The target is a nucleotidyltransferase from Bacteroidota, and the sequence shown may be a single domain of it.

Target sequence: MIPEVFEIWKNFDFEKLEYIIIGGFAVNIYGYNRNTGDMDVFFKDTLENRLKLNKALKASKLIEFPNVETMQFIPGYTDVNIGFGMRLDLMTSVKGLEDISFDELLNNATVVEIAGVKVNFIDYENLIKSKFAANRTKDILDIEELNKVNSKENKLD

Starting binder, a minibinder of 89 residues: MITAKELKKILEENGFSMSDEEKYDELAEGIAKNALELKIEKAGKYTYFVFKLANLSPDKILVIQVDKKGSFVVFLPDKKTMEEIIKKQ

This is the structural model for those sequences.
Amino acid sequence: MIPEVFEIWKNFDFEKLEYIIIGGFAVNIYGYNRNTGDMDVFFKDTLENRLKLNKALKASKLIEFPNVETMQFIPGYTDVNIGFGMRLDLMTSVKGLEDISFDELLNNATVVEIAGVKVNFIDYENLIKSKFAANRTKDILDIEELNKVNSKENKLD
Amino acid sequence: MITAKELKKILEENGFSMSDEEKYDELAEGIAKNALELKIEKAGKYTYFVFKLANLSPDKILVIQVDKKGSFVVFLPDKKTMEEIIKKQ
Repeated sequence: MIPEVFEIWKNFDFEKLEYIIIGGFAVNIYGYNRNTGDMDVFFKDTLENRLKLNKALKASKLIEFPNVETMQFIPGYTDVNIGFGMRLDLMTSVKGLEDISFDELLNNATVVEIAGVKVNFIDYENLIKSKFAANRTKDILDIEELNKVNSKENKLD
Repeated sequence: MITAKELKKILEENGFSMSDEEKYDELAEGIAKNALELKIEKAGKYTYFVFKLANLSPDKILVIQVDKKGSFVVFLPDKKTMEEIIKKQ
């Protein structure tokens, strides 16, 4: 685990940011271990949570968002260099998940605890749903590899 | 009149690029198609690319903020807000 990633998770937890890790990091926790250059973070779109995000980023010595209260967090257009070839992508909407409330997604999230820090990952079914909606070649491959590892017998205990 | 290719060259010469080539092309093409004005402002730790675009309301601008590490955000402030952001740097 990259120390800079853990520092970000620690600061997210300390500030009580409401967020869910999606994308390639979530693919890894469900058994398809592949290289990913991005940590994709979906966070709850409230004023309070936007302010928590800025505090956590500042504590992590990362870029601050000068208009955090009203700016858009479009996937691919908010890109924070974490170092070691790793980038943080921040968004308040996810294609394919628009009809599910953030609170419901967070309630269903897979919570991983690392050194006393809780980290929220998107649940498996909604990960797959988001990959189908994105429908890029890498998303199709992720679905295929995850299906190979995760049989009908639910091996993700 | 600037082409997307010319715009990307200007952006890259001033420290901005995107690793997602499709999104980078979409951004560059969208800006180039609509650009009325480009200003490059350097303030504090950041470079700001400030675009006036024909497809935005008159008080809105498109801004790319980039730091020395290549971290960036694309956002749509009003002009007054952008002036305040630059002054605080």

All structures here are computed models, and the effects on binding are estimates drawn from them that no experiment has yet tested.

Binding to the target is what is examined for the P77→I variant, and the predicted result is a gain over the current lead, which at this point is the starting design. Binder residue 77 lies in strand 4. The proline has no lasting contact with the target, whereas the isoleucine lightly touches target N67 and T70. Elsewhere, binder K45 forms a salt bridge with target E64, binder V73 reaches target F73, and binder Q65 shifts its packing from target P66 to I63. Isoleucine offers a larger hydrophobic surface than proline, which may help, although its own contacts are too slight to account for the gain alone. The P77→I design becomes the current lead.

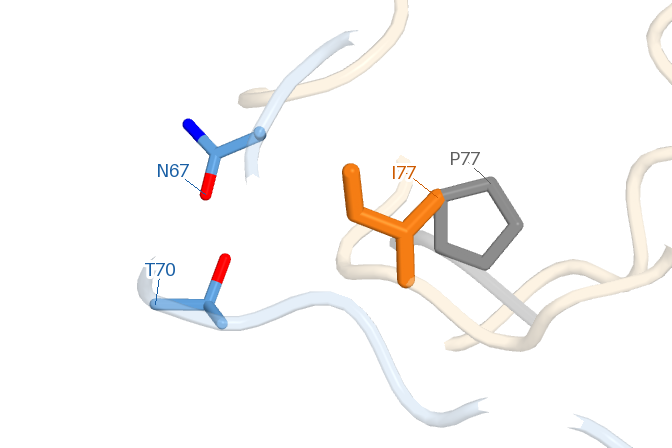
Close-up of P77→I with target N67 and T70; the old side chain is gray, the new one orange and the target's residues blue. Here and below, any dashes link polar atoms that lie close in one sampled model; the text counts only contacts that most of the models share.

Affinity of the binder for the target following V74→H/L76→K, with the current lead as reference, is predicted to decrease sharply. Both residues sit in strand 4. In the lead, V74 pairs through its backbone with target I74 and Y77 and packs against both, while L76 pairs with target Q72 and covers Q72 and I74. H74 retains only the Y77 contacts, and K76 has no lasting contact at all. Binder M18 and K23 also lose their contacts with target Y77, though K23 still reaches the neighboring glycine. A plausible reason is that polar and charged side chains replace hydrophobic ones beside target I74. The two edits are not separated here, and the lead is unchanged.

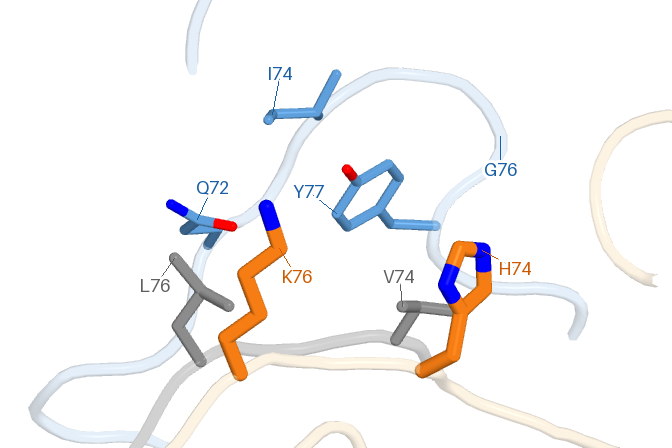
Close-up of V74→H/L76→K with target Q72, I74, G76 and Y77.

For the F72→V variant, binding to the target probably deteriorates. F72, in strand 4, lays its ring against target Y77 and D79 and pairs with D79 through the backbone. V72 keeps the backbone pairing but loses the side-chain packing. The backbone hydrogen bonds from binder K23 and V74 to target Y77 disappear as well, while binder E26 gains a hydrogen bond to that tyrosine. The likeliest reason is size: valine is smaller than phenylalanine and has no aromatic ring to set against Y77. The current lead keeps F72.

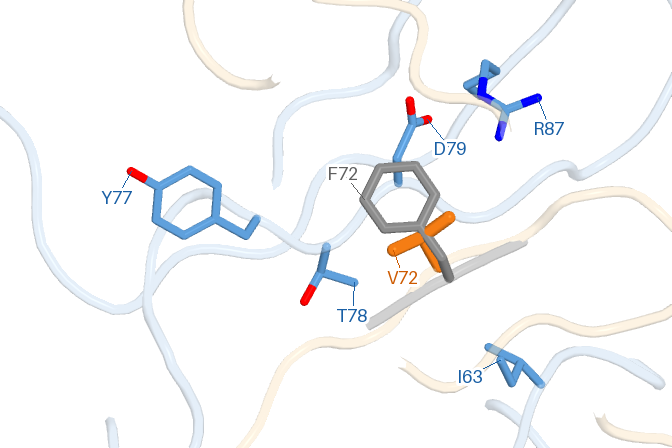
Close-up of F72→V with target I63, Y77, T78, D79 and R87.

Binding to the target is what is examined for the V74→L variant, and the predicted result is a loss relative to the current lead. L74 preserves everything listed for V74 in strand 4: the backbone pairing with target I74 and Y77, and the packing against both. Binder L62 even gains a contact with target I74. The contacts therefore do not explain the loss. Leucine is bulkier than valine, so a less comfortable fit is possible, but the model does not show one directly. V74 stays in the lead.

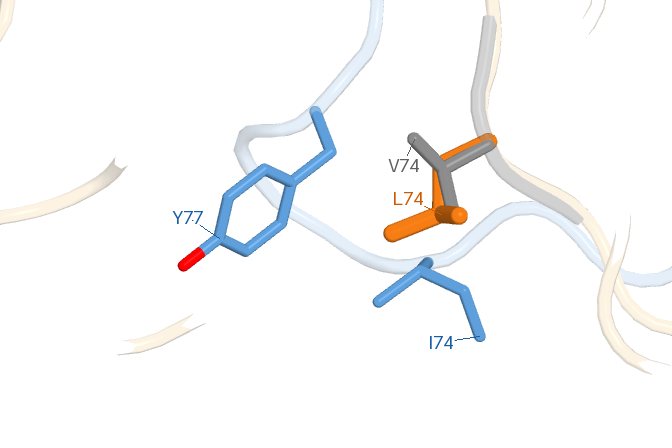
Close-up of V74→L with target I74 and Y77.

Affinity of the binder for the target following L27→I/S71→I, with the current lead as reference, is predicted to decrease sharply. L27, in helix 2, packs against target Y77. S71, in strand 4, rests on target I63 and V80, and its side chain hydrogen-bonds to the backbone of target N81. The modeled complex for this design is too uncertain for its new contacts to be read. Isoleucine cannot make the side-chain hydrogen bond that serine makes, which may contribute, but the pair leaves the two edits' shares unresolved. Neither edit is carried forward.

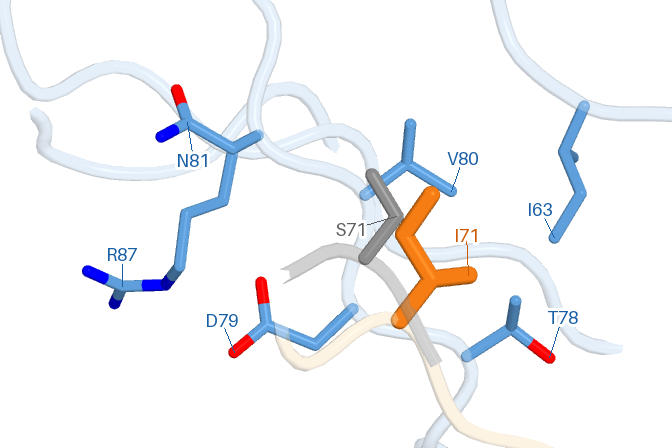
Close-up of S71→I with target I63, T78, D79, V80, N81 and R87.

For the F72→Q variant, binding to the target probably deteriorates. Q72 keeps the backbone pairing with target D79, but the packing of F72 against target Y77 and D79 is gone. Binder V74 also loses its backbone pairing with target Y77, while binder V73 gains a contact with target I63. Glutamine is longer than valine but, like it, lacks an aromatic ring, so both replacements at this position give up the same ring contact. The lead still carries F72.

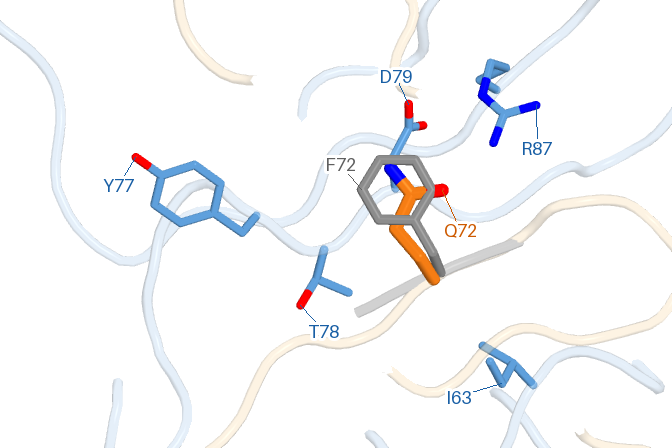
Close-up of F72→Q with target I63, Y77, T78, D79 and R87.

Binding to the target is what is examined for the T81→E variant, and the predicted result is approximate parity with the current lead. T81, in helix 3, packs against target N67; E81 hydrogen-bonds to the same asparagine instead. Nearby, binder V73 gains target M71 and binder I77 settles more firmly on N67, while binder F75 gives up target P66. One polar contact seems to stand in for another, at no clear profit. The edit is not adopted.

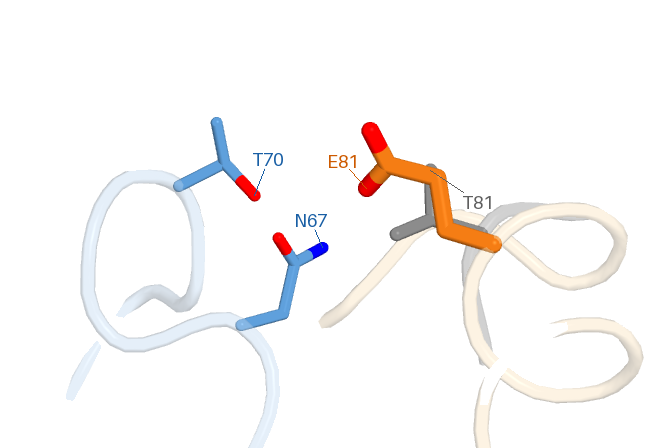
Close-up of T81→E with target N67 and T70.

Affinity of the binder for the target following D67→I, with the current lead as reference, is predicted to be roughly maintained. D67, in strand 3, only grazes target I63, whereas I67 packs against target I63 and V80. Against this, binder K45 loses its salt bridge with target E64, and binder K69 loses both its backbone hydrogen bond to target N81 and its packing there. The added hydrophobic contact may be offset by the lost polar ones. The lead retains D67.

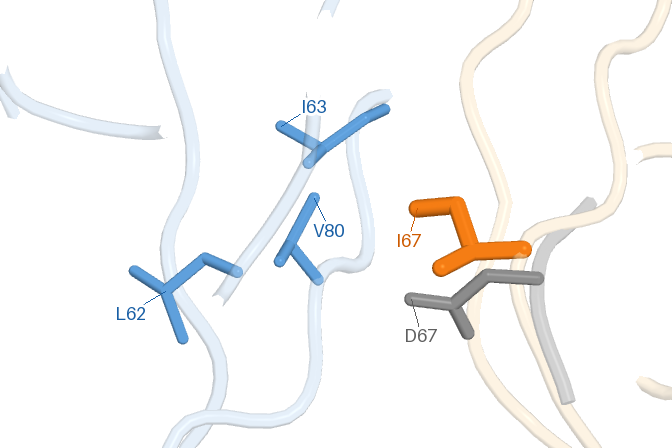
Close-up of D67→I with target L62, I63 and V80.

For the S71→K variant, binding to the target probably deteriorates, and by a large margin. K71 still packs against target I63 and now touches N81, but it leaves V80 and loses the side-chain hydrogen bond that S71 makes to the backbone of N81. Other contacts go too: the salt bridge from binder K45 to target E64, the packing of binder Q65 on target I63, and the backbone hydrogen bond from binder K69 to target N81. A long, charged side chain is probably a poor substitute for a small one beside hydrophobic I63 and V80. S71 remains in the lead.

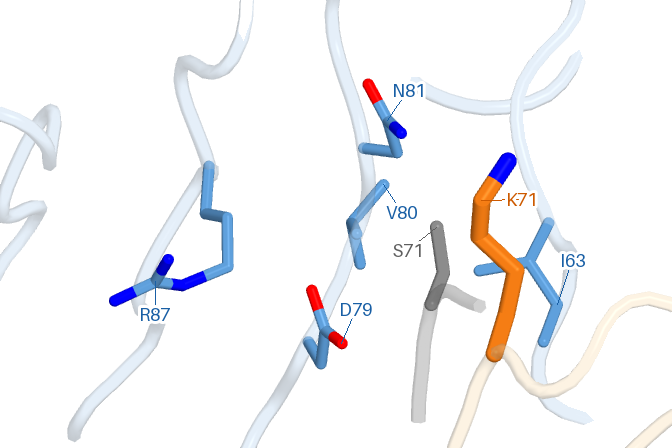
Close-up of S71→K with target I63, D79, V80, N81 and R87.

Binding to the target is what is examined for the L27→R variant, and the predicted result is a large loss relative to the current lead. R27 still packs against target Y77, as L27 does. However, binder M18 leaves that tyrosine, and binder K23 loses its backbone hydrogen bond to it; binder L62 gains target I74. Replacing a hydrophobic side chain with a charged one probably weakens the cluster around Y77, even though the direct contact survives. The lead keeps L27.

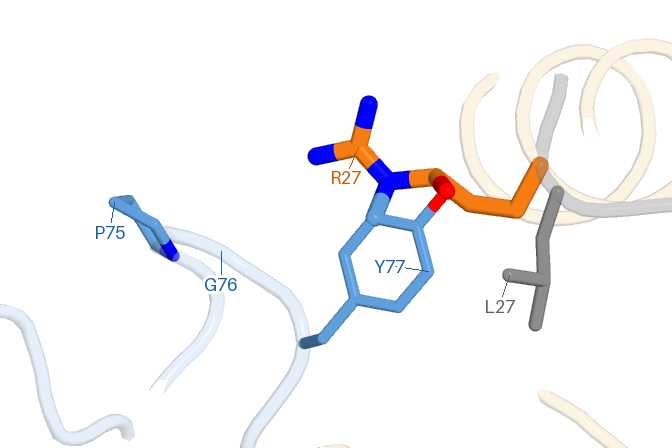
Close-up of L27→R with target P75, G76 and Y77.

Affinity of the binder for the target following V73→S, with the current lead as reference, is predicted to increase markedly. In strand 4, V73 packs against target F65, F73 and T78. S73 keeps F65 and T78, gives up F73, and adds a hydrogen bond to T78. Around it, binder Y46 reaches target P66, binder F75 moves from target P66 to N67, and binder I77 packs on N67, while binder K69 and V74 lose their packing on target N81 and I74 respectively. The small polar side chain can satisfy a polar neighbor that valine cannot, which is a reasonable explanation for at least part of the gain. This design, carrying P77→I and V73→S, becomes the current lead.

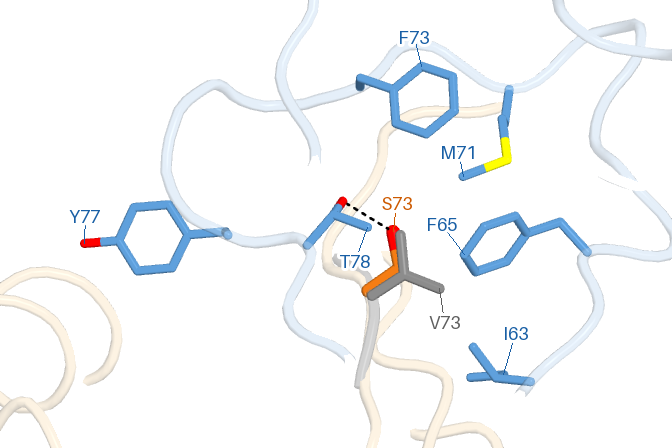
Close-up of V73→S with target I63, F65, M71, F73, Y77 and T78.

For the L62→R variant, binding to the target probably deteriorates. L62, in strand 3, touches target I74 only lightly, and R62 touches target Y77 just as lightly. The larger changes are nearby: binder M18 leaves Y77, and binder K23 loses both its side-chain hydrogen bond to the backbone of target G76 and its own backbone hydrogen bond to Y77. Binder F72 gains target T78, and binder L76 gains a backbone hydrogen bond to target Q72. The long, charged arginine may disturb the contacts around Y77 more than it adds. L62 is retained.

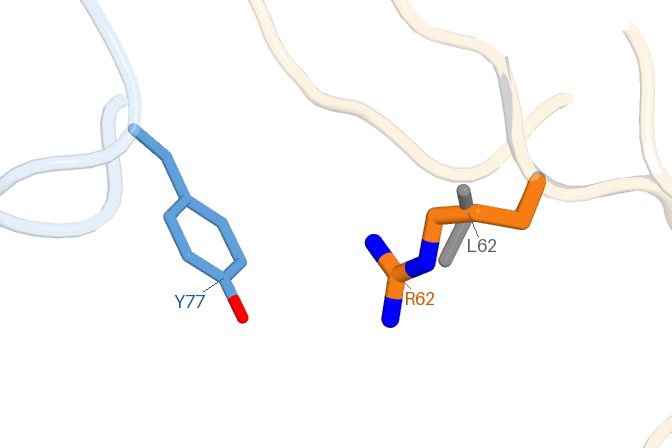
Close-up of L62→R with target Y77, the old binder laid onto the new pose.

Binding to the target is what is examined for the S71→V variant, and the predicted result is a large loss relative to the current lead. V71 packs against target I63, V80 and N81, one residue more than S71 does, but it loses the side-chain hydrogen bond to the backbone of N81. The side-chain hydrogen bond from binder K23 to the backbone of target G76, the salt bridge from binder K45 to target E64, and the contact between binder Y46 and target P66 also vanish. Extra hydrophobic contact apparently does not compensate for the missing hydroxyl. The lead keeps S71.

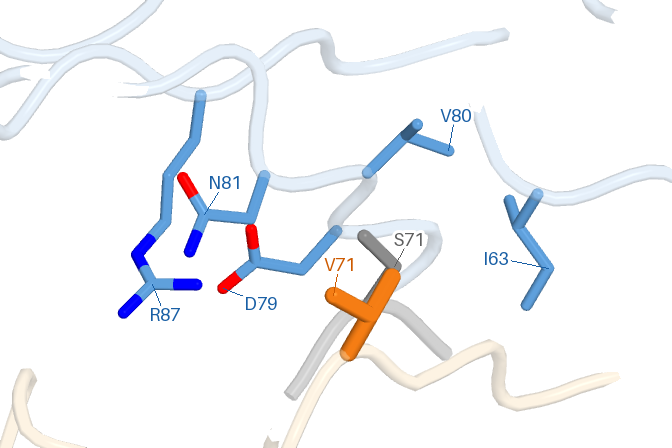
Close-up of S71→V with target I63, D79, V80, N81 and R87.

Affinity of the binder for the target following E26→A, with the current lead as reference, is predicted to decrease. Residue 26, in helix 2, grazes target Y77 both before and after the edit. Elsewhere the changes run both ways: binder V74, F75 and T81 gain target I74, P66 and N67 respectively, while binder Y46 loses P66 and binder F75 and I77 lose N67. These contacts do not clearly explain the decrease. E26 stays.

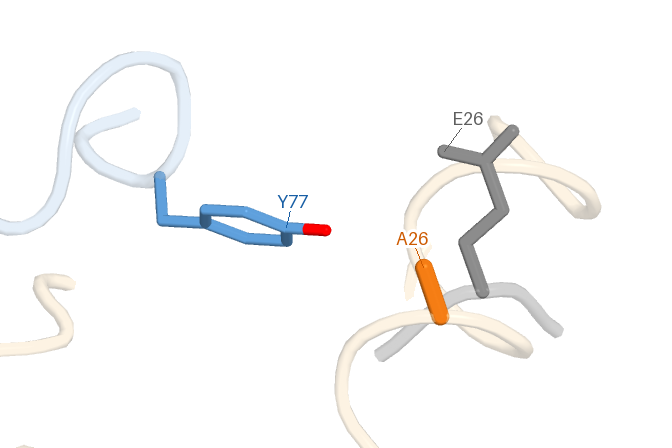
Close-up of E26→A with target Y77.

For the I77→E/M82→Q variant, binding to the target probably improves. I77 packs against target N67; E77 hydrogen-bonds to target N67 and T70 and packs against T70. In helix 3, M82 has no lasting contact, whereas Q82 hydrogen-bonds to N67. The cost is one backbone pairing between binder V74 and target I74. Polar side chains suit polar N67 and T70, which may underlie the gain, but the edits come together and neither can be credited alone. Both are carried forward into the new current lead.

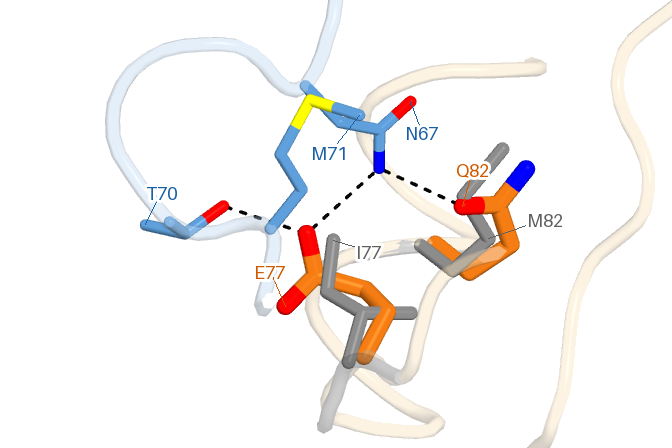
Close-up of I77→E/M82→Q with target N67, T70 and M71.

Binding to the target is what is examined for the L27→A/E77→W variant, and the predicted result is a large loss relative to the current lead. L27 packs against target Y77, and E77 holds target N67 and T70. The modeled complex is too uncertain to show what A27 and W77 do. Alanine offers much less hydrophobic surface than leucine, and tryptophan lacks the carboxylate of glutamate, so either edit could contribute. The lead is unchanged.

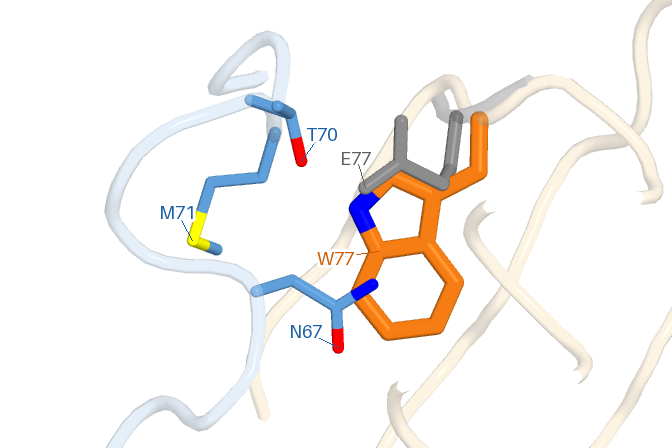
Close-up of E77→W with target N67, T70 and M71, the variant laid onto the earlier design's pose.

Affinity of the binder for the target following E26→V/E77→K, with the current lead as reference, is predicted to decrease sharply. The binder shifts on the target. V26 lightly touches target D139 instead of Y77, and K77 only grazes N67, without the hydrogen bonds of E77. Also lost are the salt bridge from binder K45 to target E64, the backbone hydrogen bond from binder G70 to target R87, and the hydrogen bond from binder Q82 to target N67. Reversing the charge at position 77 may contribute, but the effects of the two edits cannot be separated. Neither is kept.

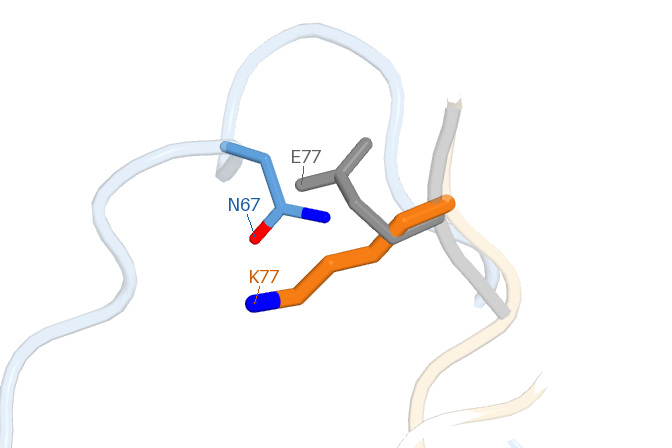
Close-up of E77→K with target N67, the old binder laid onto the new pose.

The overall best is therefore the I77→E/M82→Q design, which differs from the starting binder by V73→S, P77→E and M82→Q and is predicted to bind far better than it.

Final binder: MITAKELKKILEENGFSMSDEEKYDELAEGIAKNALELKIEKAGKYTYFVFKLANLSPDKILVIQVDKKGSFSVFLEDKKTQEEIIKKQ

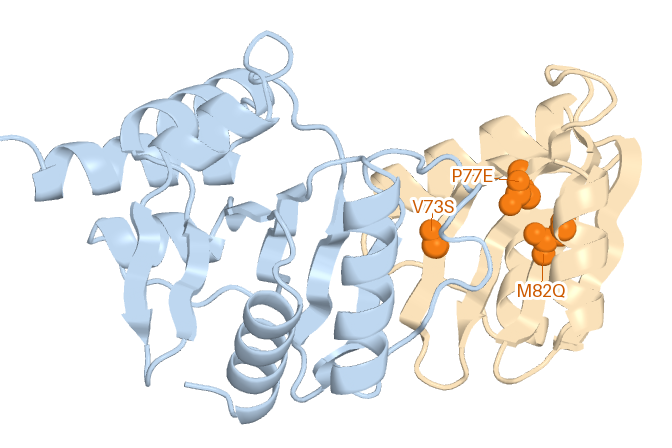
The whole final complex, with the target pale blue, the binder pale orange and the side chains that differ from the start as orange spheres.

Taken together, the predictions favor a binder whose strand 4 carries most of the interface. Position 71 calls for a small side chain with a hydroxyl, to reach the backbone of target N81: lysine and valine each cost a great deal there. Position 72 calls for an aromatic ring against target Y77 and D79, since neither valine nor glutamine replaces it. Serine is strongly favored over valine at 73, beside target T78. Valine is preferred to leucine at 74, for reasons the contacts leave open. At 77, isoleucine improves on proline, and glutamate facing target N67 and T70 does better still in company with Q82; tryptophan and lysine appear only in poor designs that also carry another edit.

In helix 2, leucine at 27 should be kept against target Y77; arginine is clearly unfavorable, while isoleucine and alanine are tested only in pairs. Glutamate at 26 is preferred to alanine, and leucine at 62 to arginine. Positions 67 and 81 tolerate the changes tried. Binder M18, K23, K45, Y46, K69 and G70 also contact the target but are never varied, so their importance is only inferred. The main things to avoid are a charge at position 27, the loss of the ring at 72, and the loss of the hydroxyl at 71, even when the replacement adds hydrophobic contact.